Client: What surface of the target, a tail terminator from Actinomycetes, does this 94-residue minibinder cover?

Target: MTLLEEFARLLQEFGLGSYQPAGGGTIVLAVPPATPDAVLVLTRAAGLDADSTLPYDTPTVQVRVRGAVKDAVGAEGTAQAVYDALHGLGSRALPGGTWLVLGLATGGGPVYAGRDSADRDQWDVSFRMELHRPVGNRR

Starting binder: GSPVDEAIDMVEDFIARVKDPALKMDFSIALEILKKLQQLEGQGKDSKDKRFRRIMRILKRHMRKVIIFEERNNPKDKEAREAVKLLKKLLKLL

Consultant: It covers strands carrying the target's S91, W99, V101, L102 and E130, and neighbouring loops, including the stretch from L48 to T58. The binder lays its second and third helices across them. Every structure and outcome here is computed, with no binding measured.

Client: Does R to Q at position 51 make this binder a weaker binder of the target?

Consultant: No, predicted binding is about unchanged. The binder's R51, on helix 3, forms a salt bridge with the target's D51 and a hydrogen bond to T53. Glutamine keeps only a hydrogen bond to D51, which apparently suffices. Arginine stays.

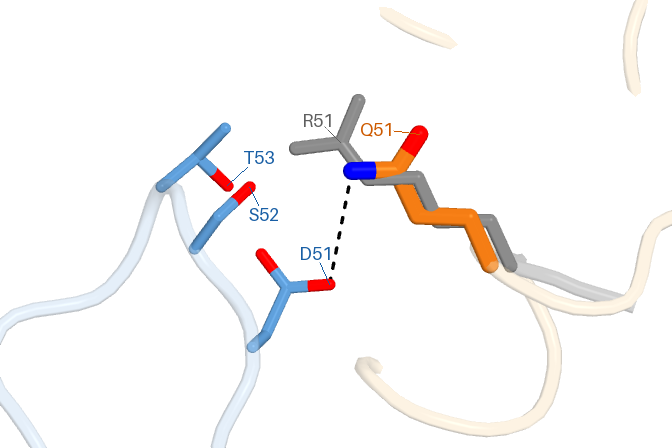
R to Q at position 51 near the target's D51, S52 and T53, with the old side chain gray, the new one orange and target residues blue. Each close-up shows one of several predicted models, with close polar atoms joined by dashes; some don't hold up in repeat predictions, and the text doesn't count them.

Client: For binding, is the mutant with A to S at position 22 an upgrade or a downgrade?

Consultant: Neither; a predicted sideways move. Alanine, on helix 2, rests against the target's W99. Serine keeps that contact, meets S91 and hydrogen-bonds to its backbone, perhaps only making up for the water it gives up. Alanine stays.

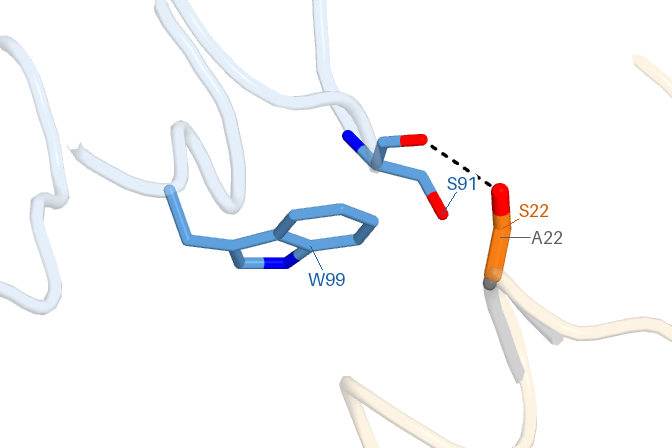
A to S at position 22, with the target's S91 and W99.

Client: Might you tell me if D to N at position 26 weakens binding?

Consultant: Not weaker; stronger, in fact, by prediction. Both side chains hydrogen-bond from helix 2 to the target's S91 and W99, but asparagine also nestles against W99. A neutral amide is probably easier to bury beside that ring than a charged carboxylate. This mutant becomes the running best.

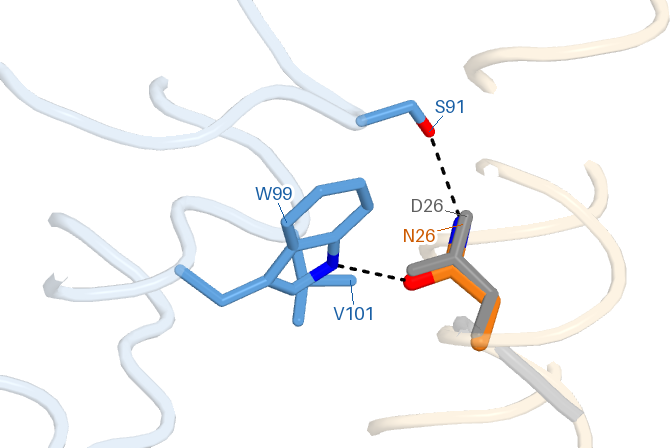
D to N at position 26, with the target's S91, W99 and V101.

Client: Could you check whether E to N at position 70 gives the target a stronger partner than the running best?

Consultant: No, an equivalent one in the model. Glutamate, on helix 3, only grazes the target's S91, and the shorter asparagine makes no lasting contact. There seems little to lose, and E70 stays.

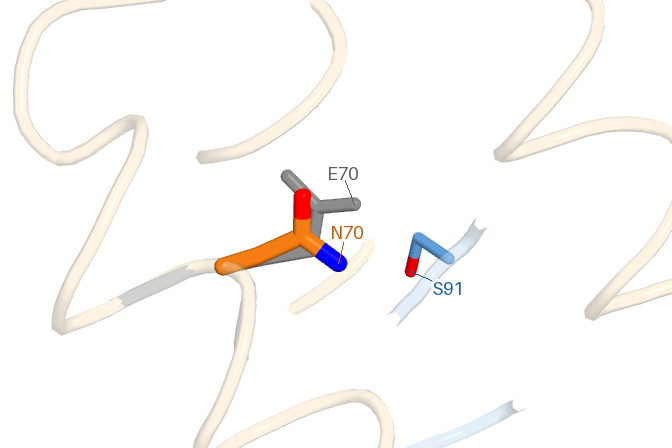
E to N at position 70, with the target's S91.

Client: Does K to R at position 35 make it a weaker binder?

Consultant: No, computed binding is much the same. Neither side chain engages the target from this spot on helix 2, and the positive charge is preserved. Lysine stays.

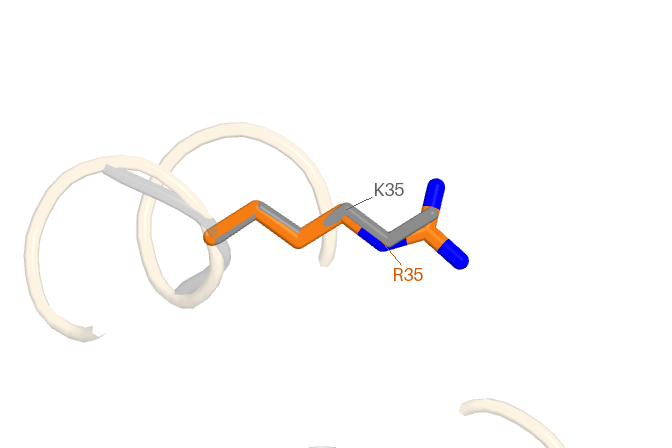
K to R at position 35, with no target residue close enough to draw.

Client: With N26 now in the binder, is A to S at position 22 an upgrade or a downgrade?

Consultant: Neither; again a sideways move in the prediction. Serine lies against the target's W99, as alanine does, and adds the hydrogen bond to the S91 backbone. That bond brings no evident gain in either background, so A22 remains.

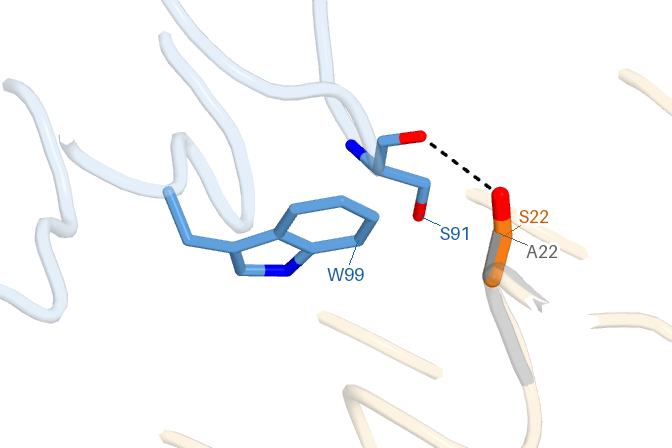
A to S at position 22, beside the target's S91 and W99.

Client: I was wondering whether R to M at position 51 weakens binding.

Consultant: Yes, it is a weaker binder by prediction. Methionine leans on the target's S52 but gives up arginine's bonds to D51 and T53. Other contacts shift too: the binder's R54 settles against the target's D51 while its I55 pulls away, and its R61 loses the hydrogen bond to the target's T58. Glutamine's result suggests that a polar bond to D51 matters more than the charge. The edit is dropped.

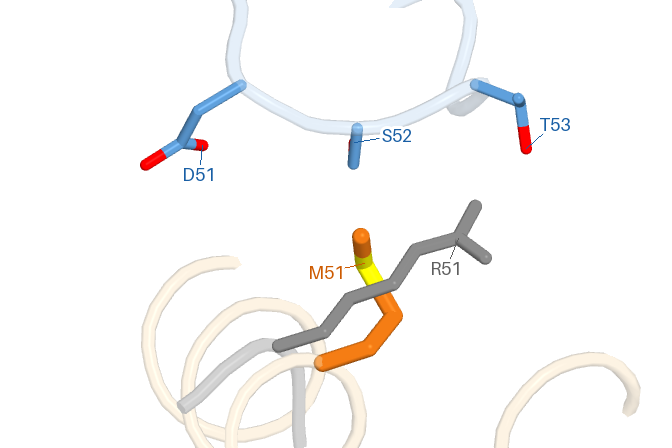
R to M at position 51, with the target's D51, S52 and T53.

Client: Does W at position 51, in place of R, give the target a stronger partner?

Consultant: No, a weaker one is predicted. Tryptophan merely brushes the target's D51, losing the salt bridge and the bond to T53, and the binder's R61 again lets go of the target's T58. Bulk seems a poor substitute for polar pairing at this acidic loop. R51 stays.

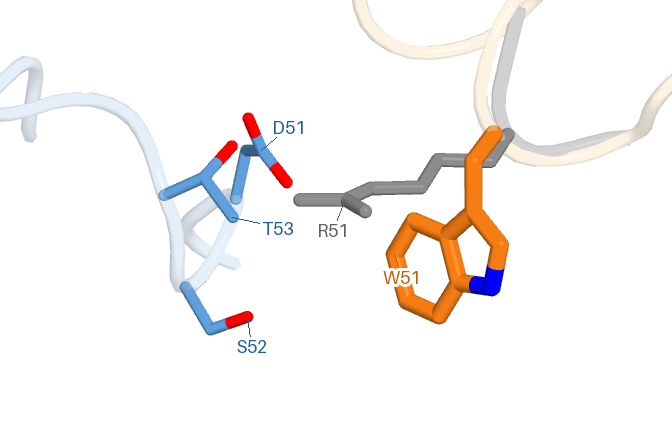
R to W at position 51, with the target's D51, S52 and T53.

Client: Does I to F at position 58 make it a weaker binder?

Consultant: Yes, weaker in the model. Isoleucine, on helix 3, sits against the target's L54 and Y56, and phenylalanine reaches L48 as well. But the binder's I29 parts from the target's Y56, its R54 loses the salt bridge to D51, and its R61 leaves T58 and nears the like-charged R128. The ring probably crowds a snug site, so I58 stays.

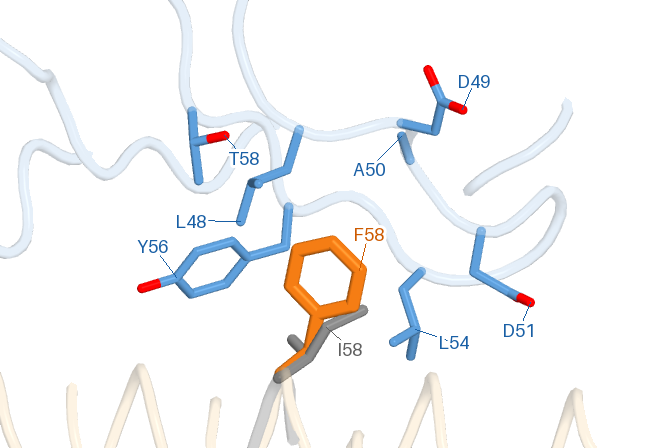
I to F at position 58, among target residues including L48, L54 and Y56.

Client: Is the mutant with F to D at position 69 an upgrade or a downgrade?

Consultant: A large predicted downgrade. Phenylalanine, on helix 3, covers the target's G90, S91 and L102. Aspartate still meets G90 and hydrogen-bonds to S91, but loses L102. It likely pays both for lost nonpolar contact and for bringing a charge to this patch. F69 stays.

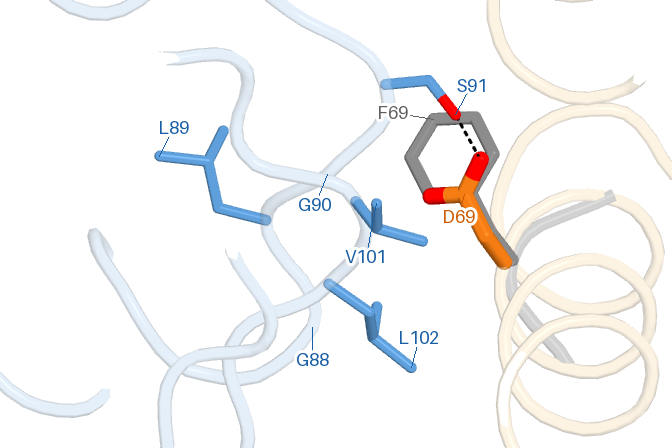
F to D at position 69, among target residues including G90, S91 and L102.

Client: Can you tell me if E to K at position 70 weakens binding?

Consultant: Yes, the prediction is a weaker binder. Lysine loses glutamate's faint touch on the target's S91, but so does asparagine, without harm. The binder's R61 also loses its bond to the target's T58. The charge reversal may matter, though the contacts don't clearly explain this result. E70 stays.

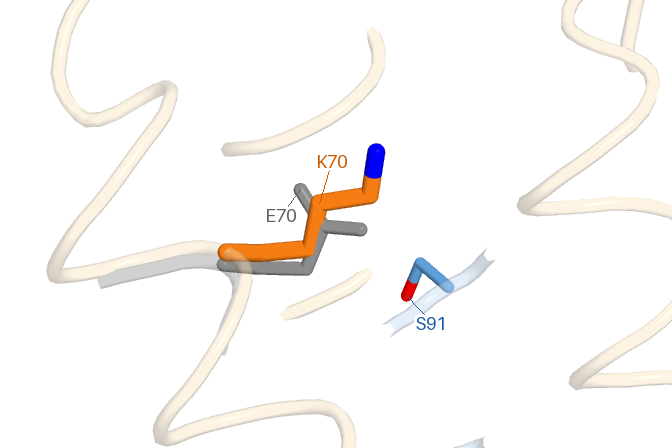
E to K at position 70, with the target's S91.

Client: Could you check whether I to L at position 68 makes a stronger partner than the running best?

Consultant: No, an equivalent one, as computed. Isoleucine, on helix 3, touches the target's L102, and leucine adds L104. The bond from the binder's R61 to the target's T58 goes here too, so losing it need not mean a worse design. I68 stays.

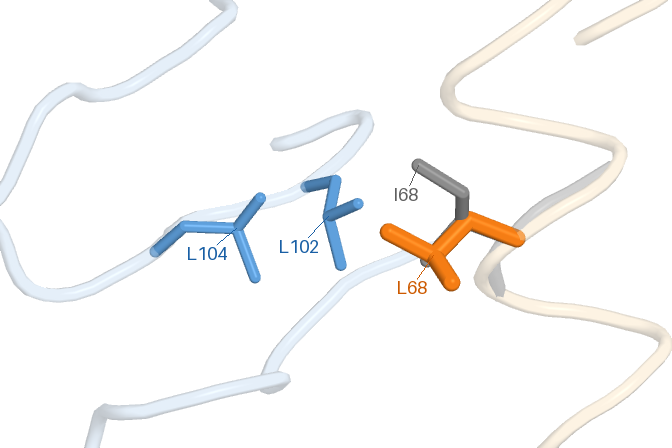
I to L at position 68, with the target's L102 and L104.

Client: Does R to K at position 61 make it a weaker binder?

Consultant: Yes, it is expected to be weaker. Lysine keeps this helix 3 position's hydrogen bond to the target's T58 and salt bridge with E130, but loses arginine's contact with L48. Arginine's reach and broad, flat tip seem to offer something beyond charge. R61 stays.

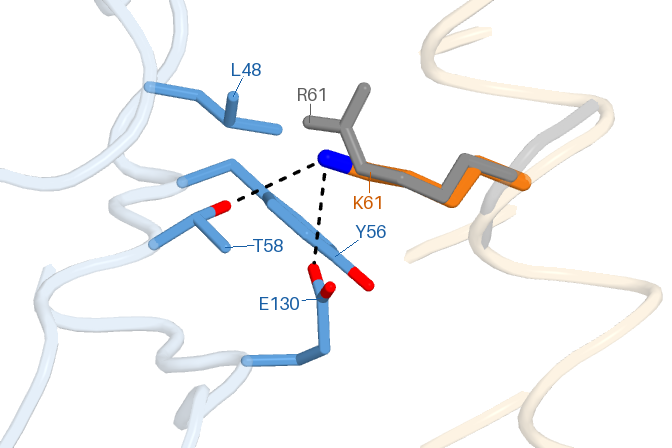
R to K at position 61, with the target's L48, Y56, T58 and E130.

Client: Is F to Q at position 69 an upgrade or a downgrade?

Consultant: A steep downgrade in the prediction. Glutamine still lies against the target's G90 and S91 but, like aspartate, misses L102. Since it is neutral, the shared problem is probably the loss of the large hydrophobic ring. F69 stays.

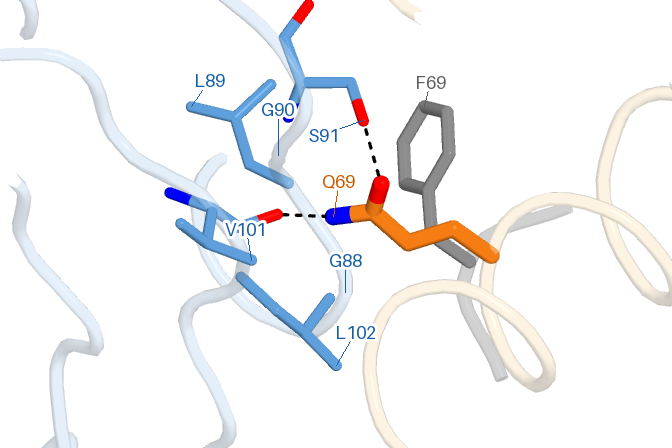
F to Q at position 69, among target residues including G90, S91 and L102.

Client: I was wondering if K to A at position 65 weakens binding.

Consultant: Not weaker; it is predicted to be stronger. Lysine, on helix 3, lies against the target's L102 and E130, and alanine keeps only L102. The binder's R61 also loses its salt bridge with E130. In exchange, the binder's R54 hydrogen-bonds to the backbone of the target's A50, its I58 meets A50, and its F69 reaches L89. Removing the long side chain may let the helix seat better. This mutant becomes the running best.

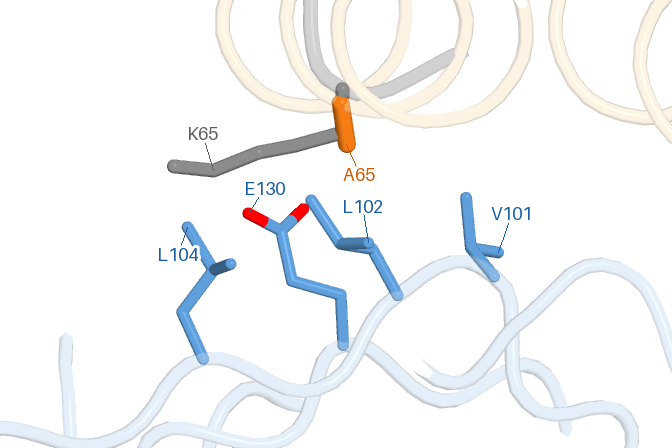
K to A at position 65, with the target's V101, L102, L104 and E130.

Client: Does E to M at position 70 give the target a stronger partner than the running best?

Consultant: No, an equivalent one by prediction. Methionine skims the target's S91 just as glutamate does, apparently finding no useful hydrophobic contact. E70 stays.

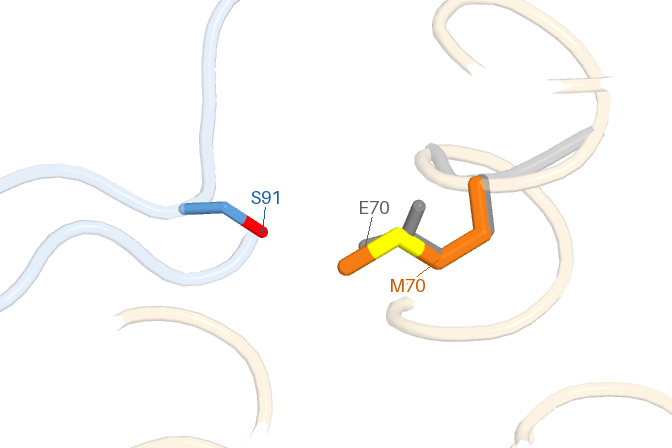
E to M at position 70, with the target's S91.

Client: Which design is best overall?

Consultant: The one carrying D to N at position 26 and K to A at position 65. It is predicted to bind far better than the start, with a confidently modelled interface.

Final binder: GSPVDEAIDMVEDFIARVKDPALKMNFSIALEILKKLQQLEGQGKDSKDKRFRRIMRILKRHMRAVIIFEERNNPKDKEAREAVKLLKKLLKLL

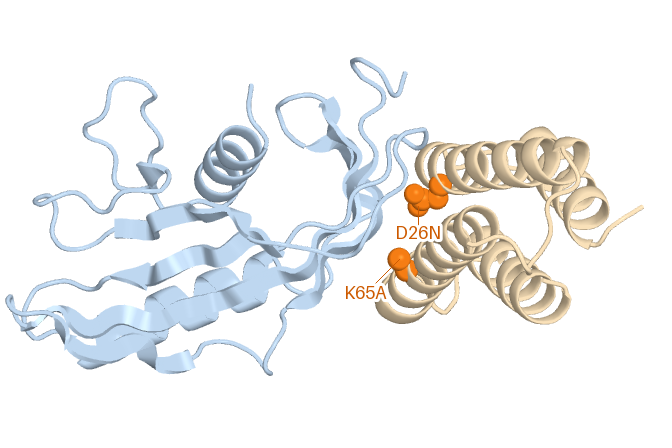
The whole final complex, with the target pale blue, the binder pale orange and the side chains that differ from the start as orange spheres.

Client: So what does this target want from a binder?

Consultant: On helix 2, the predictions favor a neutral hydrogen-bonding N26 beside the target's S91 and W99, with alanine or serine at 22. The binder's M25 and I29 also cover W99, though no edit tests them.

On helix 3, they favor the hydrophobic ring of F69 over the target's L89, G90, S91 and L102, a small A65, and isoleucine or leucine at 68. Isoleucine at 58 suits the target's L54 and Y56. The target's acidic loop is best met by polar partners: arginine or glutamine at binder position 51 for D51, and arginine at 61, which in the final model lies against L48 and pairs with D49.

Above all, the predictions disfavor aspartate or glutamine at 69. They also argue against methionine or tryptophan at 51, phenylalanine at 58, and lysine at 61, 65 or 70. An added contact is no guarantee of predicted gain, and a smaller side chain can serve better when its neighbours fit more closely.